Refining a nanobody against a beta/gamma crystallin domain, step by step

The target is a beta/gamma crystallin from Methylobacteriaceae, and the site studied here poses a mixed chemical problem. Small hydrophobic residues lie beside exposed backbone, with acidic and basic side chains scattered among them. A binder has to cover the greasy parts, pair with the backbone and answer the charges, all at once. Every structure and every verdict on binding below was computed, not measured in an experiment, so whether any of these designs really binds is unknown.

Target sequence: MTRSPFLMLLVLALASAGPAPVNAAEPFRRLPGRDLTARLPGMELTEDVHWTYGFERGGRQRSVSMGTIRTGAWRVRGDELCLDGGPDGARCFQVWAAGNAVDLRRDDGTLPDAGILHKPQSRR

Starting nanobody sequence: QVQLQESGGGLVQAGSSLRLACAATGSIFSIYRQGWYRQAPGKQRGMVAIILNAGETFYADSVKGRFTISRDNAKNTVYLQMNSLKPEDTATYYCHAIISRAGGSPNNLHSYWGQGTQVTVSS

Computed backbone of the complex, before any changes:
């Protein structure tokens, strides 16, 4: 019996300039009230096109929607963010986050207000 | 730099189906949220559907049961399957995503929008 010669296959490693790798993102988690009190003051939440919620230190809330500016109040009640806001009505939200991606979710099955939490000067 | 490219829009008759696609390209470390919004002339841009990184989905009431958002992670592409189209679904449809361009801090997430694709549903 003769052994077949073993051919060493030379594998050329081609450096691929393909699309950048995509890594798993952390899941959204509900923020407790202590995190809302720590993270919201002085910040804005926006999806960059239609609306912004501004959370001023001291509890003043300034919102912009479709170019209309409204002023009201915000506060943390238990584990919820509550907005006391004129024509929009008083509403409380469960706040869910993954990094600075933030959703304001309601128990009534409506769509969340989904956006990015940032300092006002970085909104541009 | 990140780009979102929509495709699959067009003119169809009521009762037809369309499938929109949105491919994300560029410097992407991770994707946290993807979604579809729409805007008809003279109306506010409104959310249609979103899909989160863990696969959770949310839909506008007007499209529940007719539209399905899905994702192909191998292609960095989000889809909107639109069935039983109605004239009131006529709008420009925009892809949206929340993307991290770099690892480490999750505070480096940014919002990105596509250019829009027109969907017109005639009766």
């Amino acid at each position: 019996m003769t052994r077949s010669p073993f051919l060493m296959l030379l594998v050329l490693a081609l450096a691929s300039a393909g699309p950048a790798p995509v890594n798993a993102a952390e899941p959204f988690r509900r923020l407790p009230g202590r995190d809302l009190t720590a993270r919201l003051p002085g910040m804005e939440l926006t999806e960059d096109v239609h609306w912004t919620y501004g959370f001023e230190r001291g509890g003043r809330q300034r919102s912009v929607s479709m170019g209309t500016i409204r002023t009201g109040a915000w506060r943390v009640r238990g584990d919820e963010l509550c907005l006391d806001g004129g024509p929009d009505g008083a509403r409380c939200f469960q706040v869910w986050a993954a990094g600075n991606a933030v959703d304001l979710r309601r128990d009534d099955g409506t769509l969340p207000d989904a956006g990015i939490l940032h300092k006002p000067q970085s909104r541009r | 730099q990140v780009q979102l490219q929509e495709s699959g829009g067009g003119l169809v008759q009521a009762g037809s189906s369309l499938r929109l696609a949105c491919a994300a390209t560029g410097s992407i470390f991770s994707i946290y949220r993807q979604g579809w919004y729409r805007q008809a002339p003279g109306k506010q841009r409104g959310m249609v559907a979103i899909i989160l990184n863990a696969g959770e989905t949310f839909y506008a009431d007007s499209v529940k049961g007719r539209f399905t958002i899905s994702r192909d992670n191998a292609k960095n592409t989000v889809y909107l399957q639109m069935n039983s189209l109605k004239p009131e679904d006529t709008a420009t449809y925009y892809c949206h995503a929340i993307i991290s361009r770099a690892g480490g801090s999750p505070n480096n997430l940014h919002s990105y929008w596509g250019q829009g694709t027109q969907v017109t549903v005639s009766s």

Residues are numbered sequentially along each chain, not by an antibody scheme. In the starting model, the nanobody's first binding loop (CDR1) lay along the target's loop from Val22 to Glu26. Binder Phe29 shared backbone hydrogen bonds with target Asn23, and binder Arg33 formed a salt bridge with target Asp103. In the second loop (CDR2), binder Leu52 covered target Phe28, while binder Phe58 lay against target Arg105 and Pro112. The third loop (CDR3) reached target Gly99, Asn100, Ala101 and Ile116. This design was the first baseline.

The first step took CDR1 and made a single mutation, Tyr32 to Val. Computed binding went down. In the baseline, the tyrosine rested on target Ala25, Glu26 and Ala98; the valine variant gave no model reliable enough to read contacts from. A likely reason is size, since valine is much smaller and covers less surface. The baseline stayed as it was.

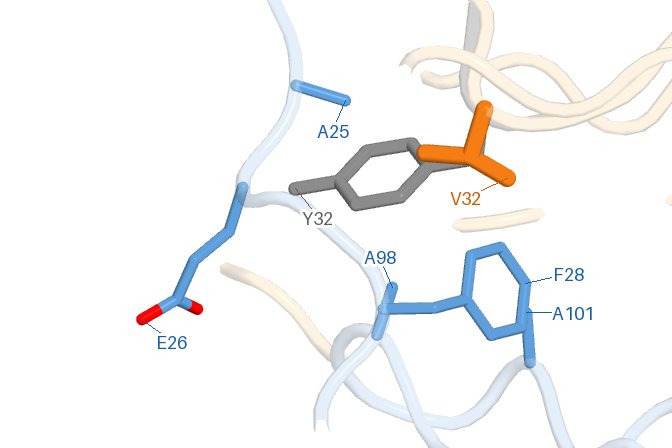
Close-up of Tyr32 to Val, with the old side chain gray, the new one orange and target residues including Ala25, Glu26 and Ala98 blue. Throughout, dashed lines are the polar contacts of just the one model drawn; some don't hold up in repeat predictions, and the text doesn't count them.

The second step combined Phe29 to Trp and Tyr32 to Leu in CDR1 with Ser111 to Asn in CDR3. The result was a large predicted loss. Phe29 had lain against target Asn23, Tyr32 had covered the same three residues as before, and Ser111 had only grazed target Glu47 and Asp48. Leucine, like valine, lacks tyrosine's ring, which may have contributed, but three changes together cannot be told apart. The baseline was kept.

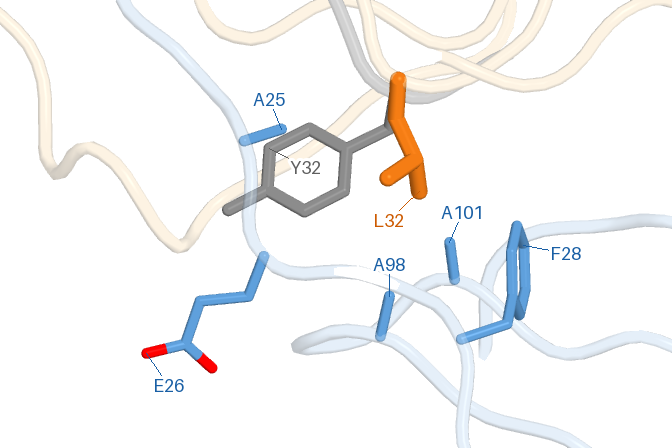
Close-up of Tyr32 to Leu near target Ala25, Glu26 and Ala98.

Next came two neighbors in CDR1, Ser30 to Ala and Ile31 to Arg. Together they were predicted to be very harmful. Ser30 had sat against target Asn23 and Ala25, and Ile31 had lightly brushed target Val22, Asn23 and Ala25. Putting a charged arginine beside such a largely nonpolar patch may have been costly, though the pair does not show which mutation mattered. The baseline did not change.

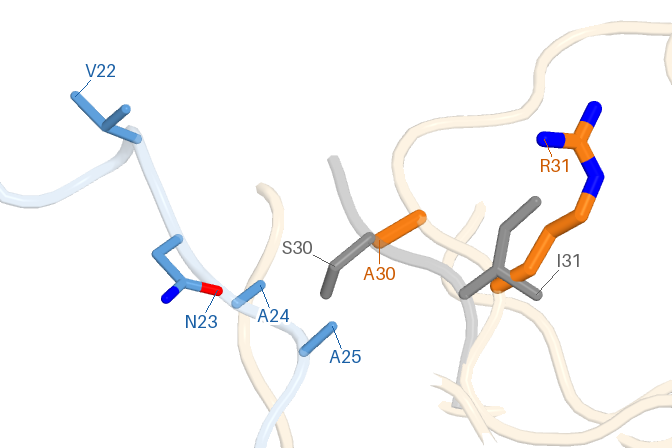
Close-up of Ser30 to Ala and Ile31 to Arg near target Val22, Asn23 and Ala25.

Another step joined Phe29 to Ile in CDR1 with Leu109 to Met in CDR3. Computed binding fell a long way. Phe29's backbone bonds and side-chain contact both involved target Asn23, while Leu109 covered target Asn100 and Ala101. Isoleucine gives up the aromatic ring and methionine is more flexible than leucine; either could have hurt, and neither can be singled out. The baseline held.

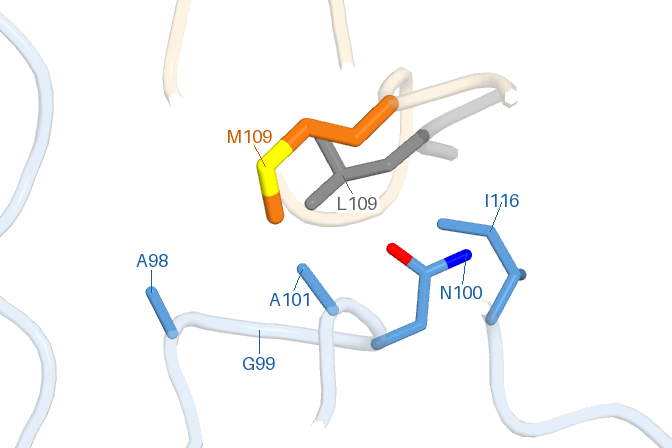
Close-up of Leu109 to Met near target Asn100 and Ala101.

The fifth step paired Tyr59 to Arg in CDR2 with Pro106 to Asn in CDR3. It brought a predicted gain, and this variant became the new baseline. Position 59 made only slight contact with target Leu111 before and after. Residue 106 stayed against target Gly99, yet its backbone pairing with target Asn100 was absent from the new model. The listed contacts therefore do not explain the improvement.

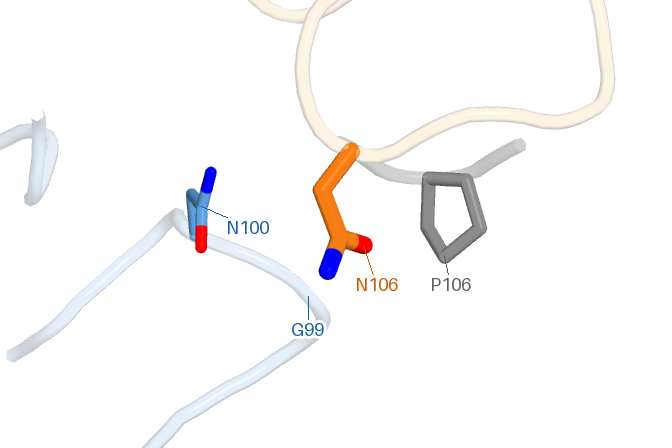
Close-up of Pro106 to Asn near target Gly99 and Asn100, with the old binder laid onto the new pose.

Three CDR3 mutations followed on that design: Ile98 to Val, Asn107 to Asp and His110 to Val. Computed binding went up again, and the triple variant was carried forward as the baseline. Val98 kept its contact with target Ile116 but not the one with Gly115. Asp107 gained a hydrogen bond to target Asn100, where Asn107 had made no steady contact, and residue 110 still only skimmed Ile116. Elsewhere, binder Leu109 now reached Ile116, while Tyr32 lost target Glu26. The new polar contact may have helped, but the three mutations share the credit.

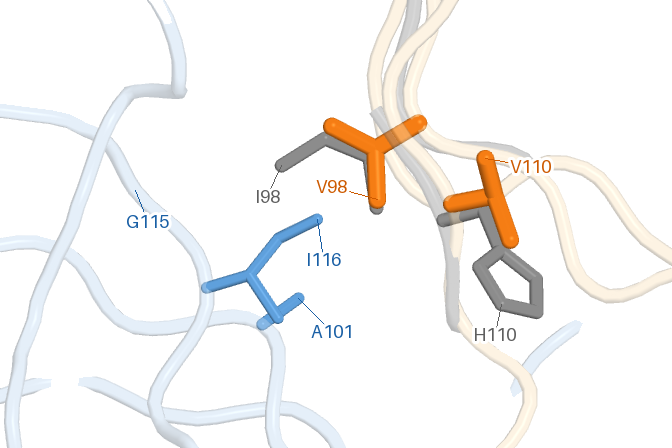
Close-up of Ile98 to Val and His110 to Val near target Gly115 and Ile116.

Glu56 to Arg in CDR2 and Leu109 to Ile in CDR3 were then tried together. The pair was predicted to be severely harmful. Glu56 had no steady target contact, whereas Leu109 lay on target Asn100, Ala101 and Ile116. Isoleucine is equally greasy but differently branched, so shape may matter at 109; the charge reversal at 56 remains a possible culprit too. The baseline stood.

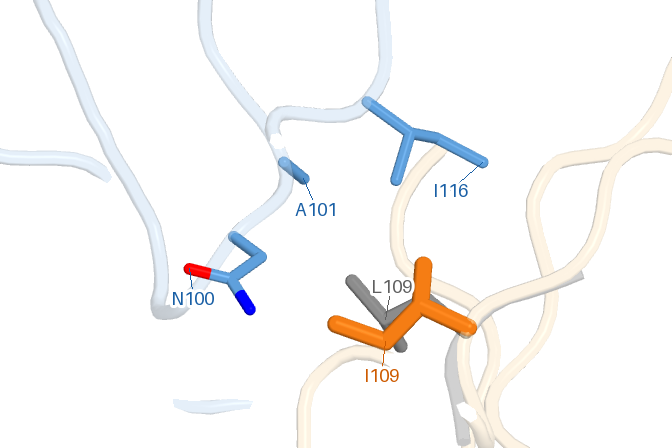
Close-up of Leu109 to Ile near target Asn100, Ala101 and Ile116, with the variant laid onto the earlier design's pose.

The following step combined Tyr32 to Leu with Leu109 to Val. It gave a predicted loss, though not one of the largest. Here the contacts could be followed: Tyr32 had covered target Ala25, Ala98 and Ala101, but Leu32 kept only Ala101. Val109 kept Ile116 and lost Asn100 and Ala101, and binder Ser111 lost its contact with target Asp48. Both new side chains are smaller, which fits the reduced coverage. The baseline remained in place.

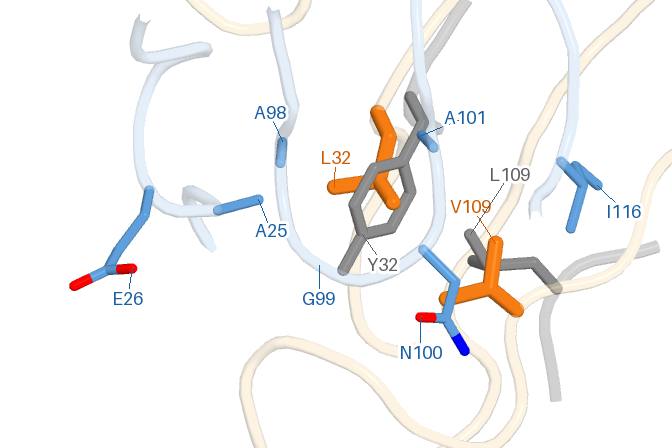
Close-up of Tyr32 to Leu and Leu109 to Val near target Ala25, Ala98, Asn100, Ala101 and Ile116.

A single CDR3 mutation came next, Ser100 to Gln. It was predicted to be helpful and set a new baseline. Neither serine nor glutamine steadily touched the target, so any benefit was indirect. Around it, binder Asn106 gained a hydrogen bond to target Glu26 and backbone pairing with target Asn100, and Tyr32 returned to Glu26. In exchange, Tyr32 lost Ala101, Leu109 lost Ile116 and Ser111 lost Asp48. The contacts do not show how residue 100 caused this rearrangement, if it did.

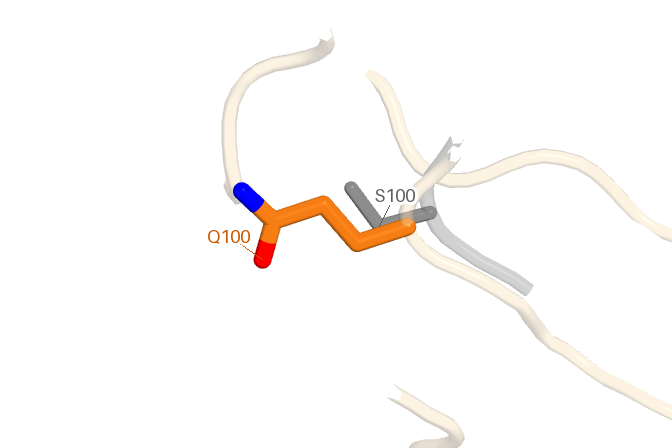
Close-up of Ser100 to Gln, where no target residue is close enough to be drawn.

From this design, Phe29 to Trp, Tyr32 to Arg and Phe58 to Tyr were made together. Computed binding dropped sharply. The three original side chains had covered, in turn, target Asn23; Ala25, Glu26 and Ala98; and Arg105 and Pro112. Arginine could in principle attract the acidic Glu26, but it has no aromatic ring to lay over the alanines, which may be why it did not rescue the variant. The separate effects stay unknown, and the baseline was unchanged.

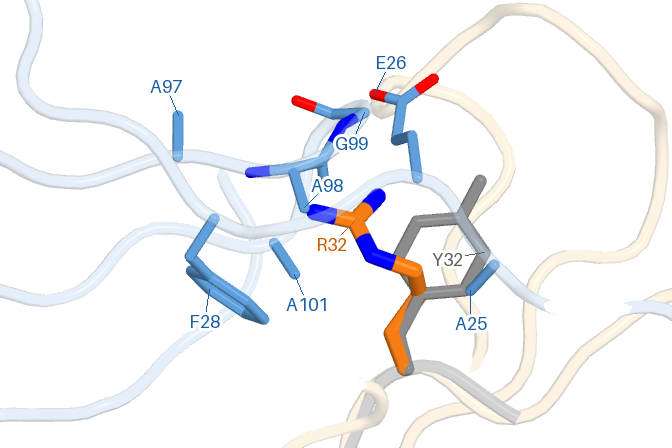
Close-up of Tyr32 to Arg near target Ala25, Glu26 and Ala98, with the variant laid onto the earlier design's pose.

Leu109 to Gln was tested alone, and it caused a large predicted loss. Leu109 had covered target Asn100 and Ala101, and its backbone had hydrogen-bonded to Asn100. Glutamine is similar in length but polar, so it probably suits this contact with Ala101 less well. With no partner mutation, the loss belongs to this change. The baseline was retained.

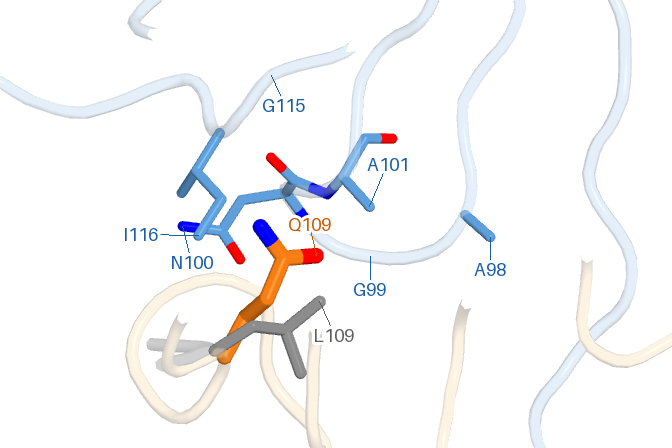
Close-up of Leu109 to Gln near target Asn100 and Ala101, with the variant laid onto the earlier design's pose.

Another triple joined Ser30 to Ile and Tyr32 to His in CDR1 with Val98 to Trp in CDR3. It was predicted to be very harmful. Ser30 had touched target Ala25, Tyr32 had covered Ala25, Glu26 and Ala98, and Val98 had rested on Ile116. Tryptophan is far larger than valine and may not have fitted, but the other two mutations could also be to blame. The baseline persisted.

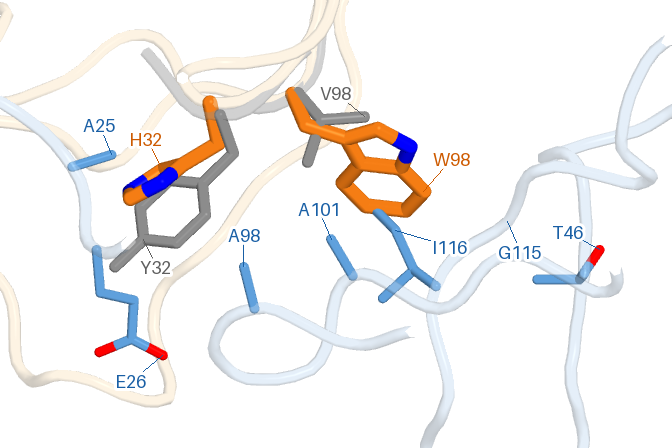
Close-up of Tyr32 to His and Val98 to Trp near target Ala25, Glu26, Ala98 and Ile116, with the variant laid onto the earlier design's pose.

Arg33 to Phe in CDR1 and Leu52 to Ile in CDR2 were then combined, and computed binding again went far down. Arg33 had held a salt bridge with target Asp103, lain against Ala114 and hydrogen-bonded to the backbone of Gly115; Leu52 had covered target Phe28. Phenylalanine has no charge to offer Asp103, a plausible reason for much of the loss, although the change at 52 was not separated out. The baseline was not replaced.

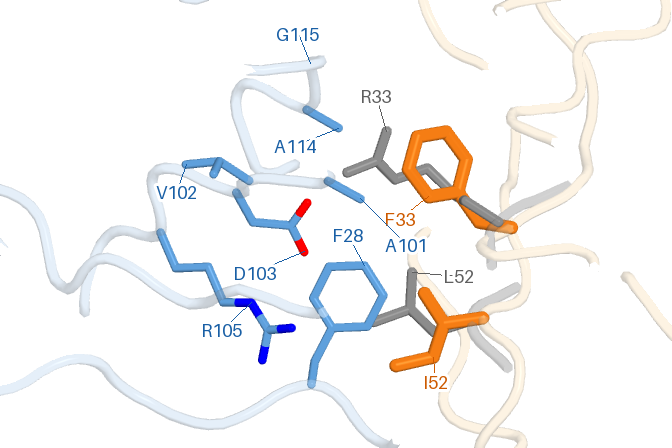
Close-up of Arg33 to Phe and Leu52 to Ile near target Phe28, Asp103, Ala114 and Gly115, with the variant laid onto the earlier design's pose.

A lone mutation, Ile31 to Leu in CDR1, was predicted to be harmless, with binding about level. Both side chains only skirted target Val22, Asn23 and Ala25. They are alike in size and greasiness, which fits the lack of change. With no gain, the baseline was left alone.

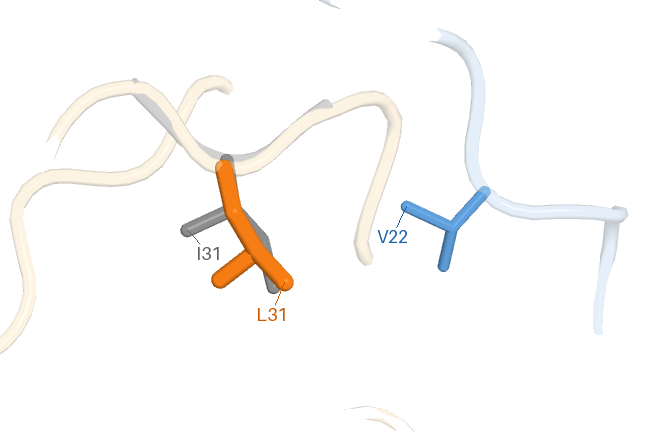
Close-up of Ile31 to Leu near target Val22.

Ser30 to Thr was next paired with Leu109 to Tyr, for a large predicted loss. Ser30 had rested on target Ala25, and Leu109 on Asn100 and Ala101. Tyrosine is bulkier than leucine and carries a polar group, so it may have fitted poorly, but the pair leaves the threonine's share open. The baseline carried on.

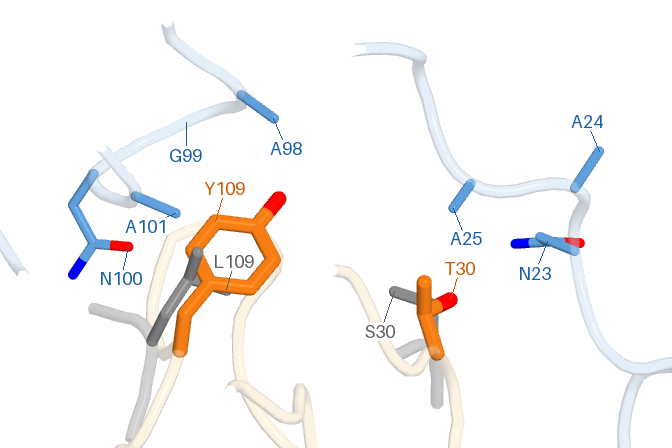
Close-up of Ser30 to Thr and Leu109 to Tyr near target Ala25, Asn100 and Ala101.

Val98 to Phe, made alone in CDR3, was also predicted to be strongly harmful. Val98 had sat against target Ile116. Phenylalanine is hydrophobic too, so the likelier problem is its greater bulk. The baseline stayed put.

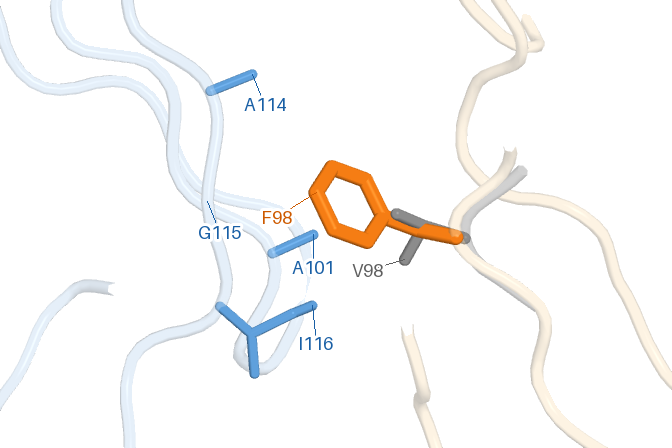
Close-up of Val98 to Phe near target Gly115 and Ile116.

The overall best was therefore the design that gained Ser100 to Gln. It also carries Tyr59 to Arg, Ile98 to Val, Pro106 to Asn, Asn107 to Asp and His110 to Val, and its computed binding is far better than the starting design's.

Final nanobody sequence: QVQLQESGGGLVQAGSSLRLACAATGSIFSIYRQGWYRQAPGKQRGMVAIILNAGETFRADSVKGRFTISRDNAKNTVYLQMNSLKPEDTATYYCHAVIQRAGGSNDNLVSYWGQGTQVTVSS

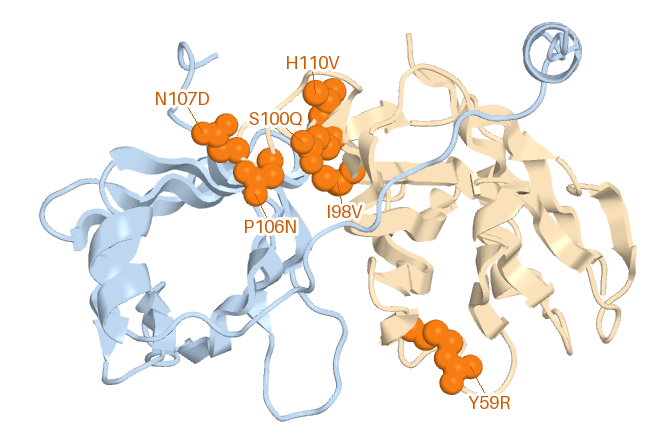
The whole final complex, with the target pale blue, the binder pale orange and the side chains that differ from the start shown as orange spheres.

What does this target want from a binder? At position 32, the predictions favor tyrosine's broad ring over target Ala25, Glu26 and Ala98. Valine alone was worse, and leucine, arginine and histidine appeared only in losing combinations. At 109 they favor leucine against Asn100 and Ala101: glutamine failed alone, while methionine, isoleucine, valine and tyrosine failed in company. At 98 they favor a modest aliphatic side chain facing Ile116; phenylalanine alone was very harmful, and tryptophan fared no better alongside other changes.

Support is weaker where mutations were never isolated. Keeping Arg33 opposite Asp103, Leu52 on Phe28, Phe29 and Ser30 beside the Asn23 to Ala25 stretch, and Phe58 on Arg105 and Pro112 is the cautious choice. Position 31 tolerates leucine in place of isoleucine, but arginine there belonged to a failed pair. Polar residues at 106 and 107 can hydrogen-bond with Glu26 and Asn100, and both arrived in predicted gains, though with partners. Glutamine at 100 helped on its own without touching the target, a reminder that contacts do not explain everything. Above all, the predictions advise against swapping the central side chains for ones of different size or polarity.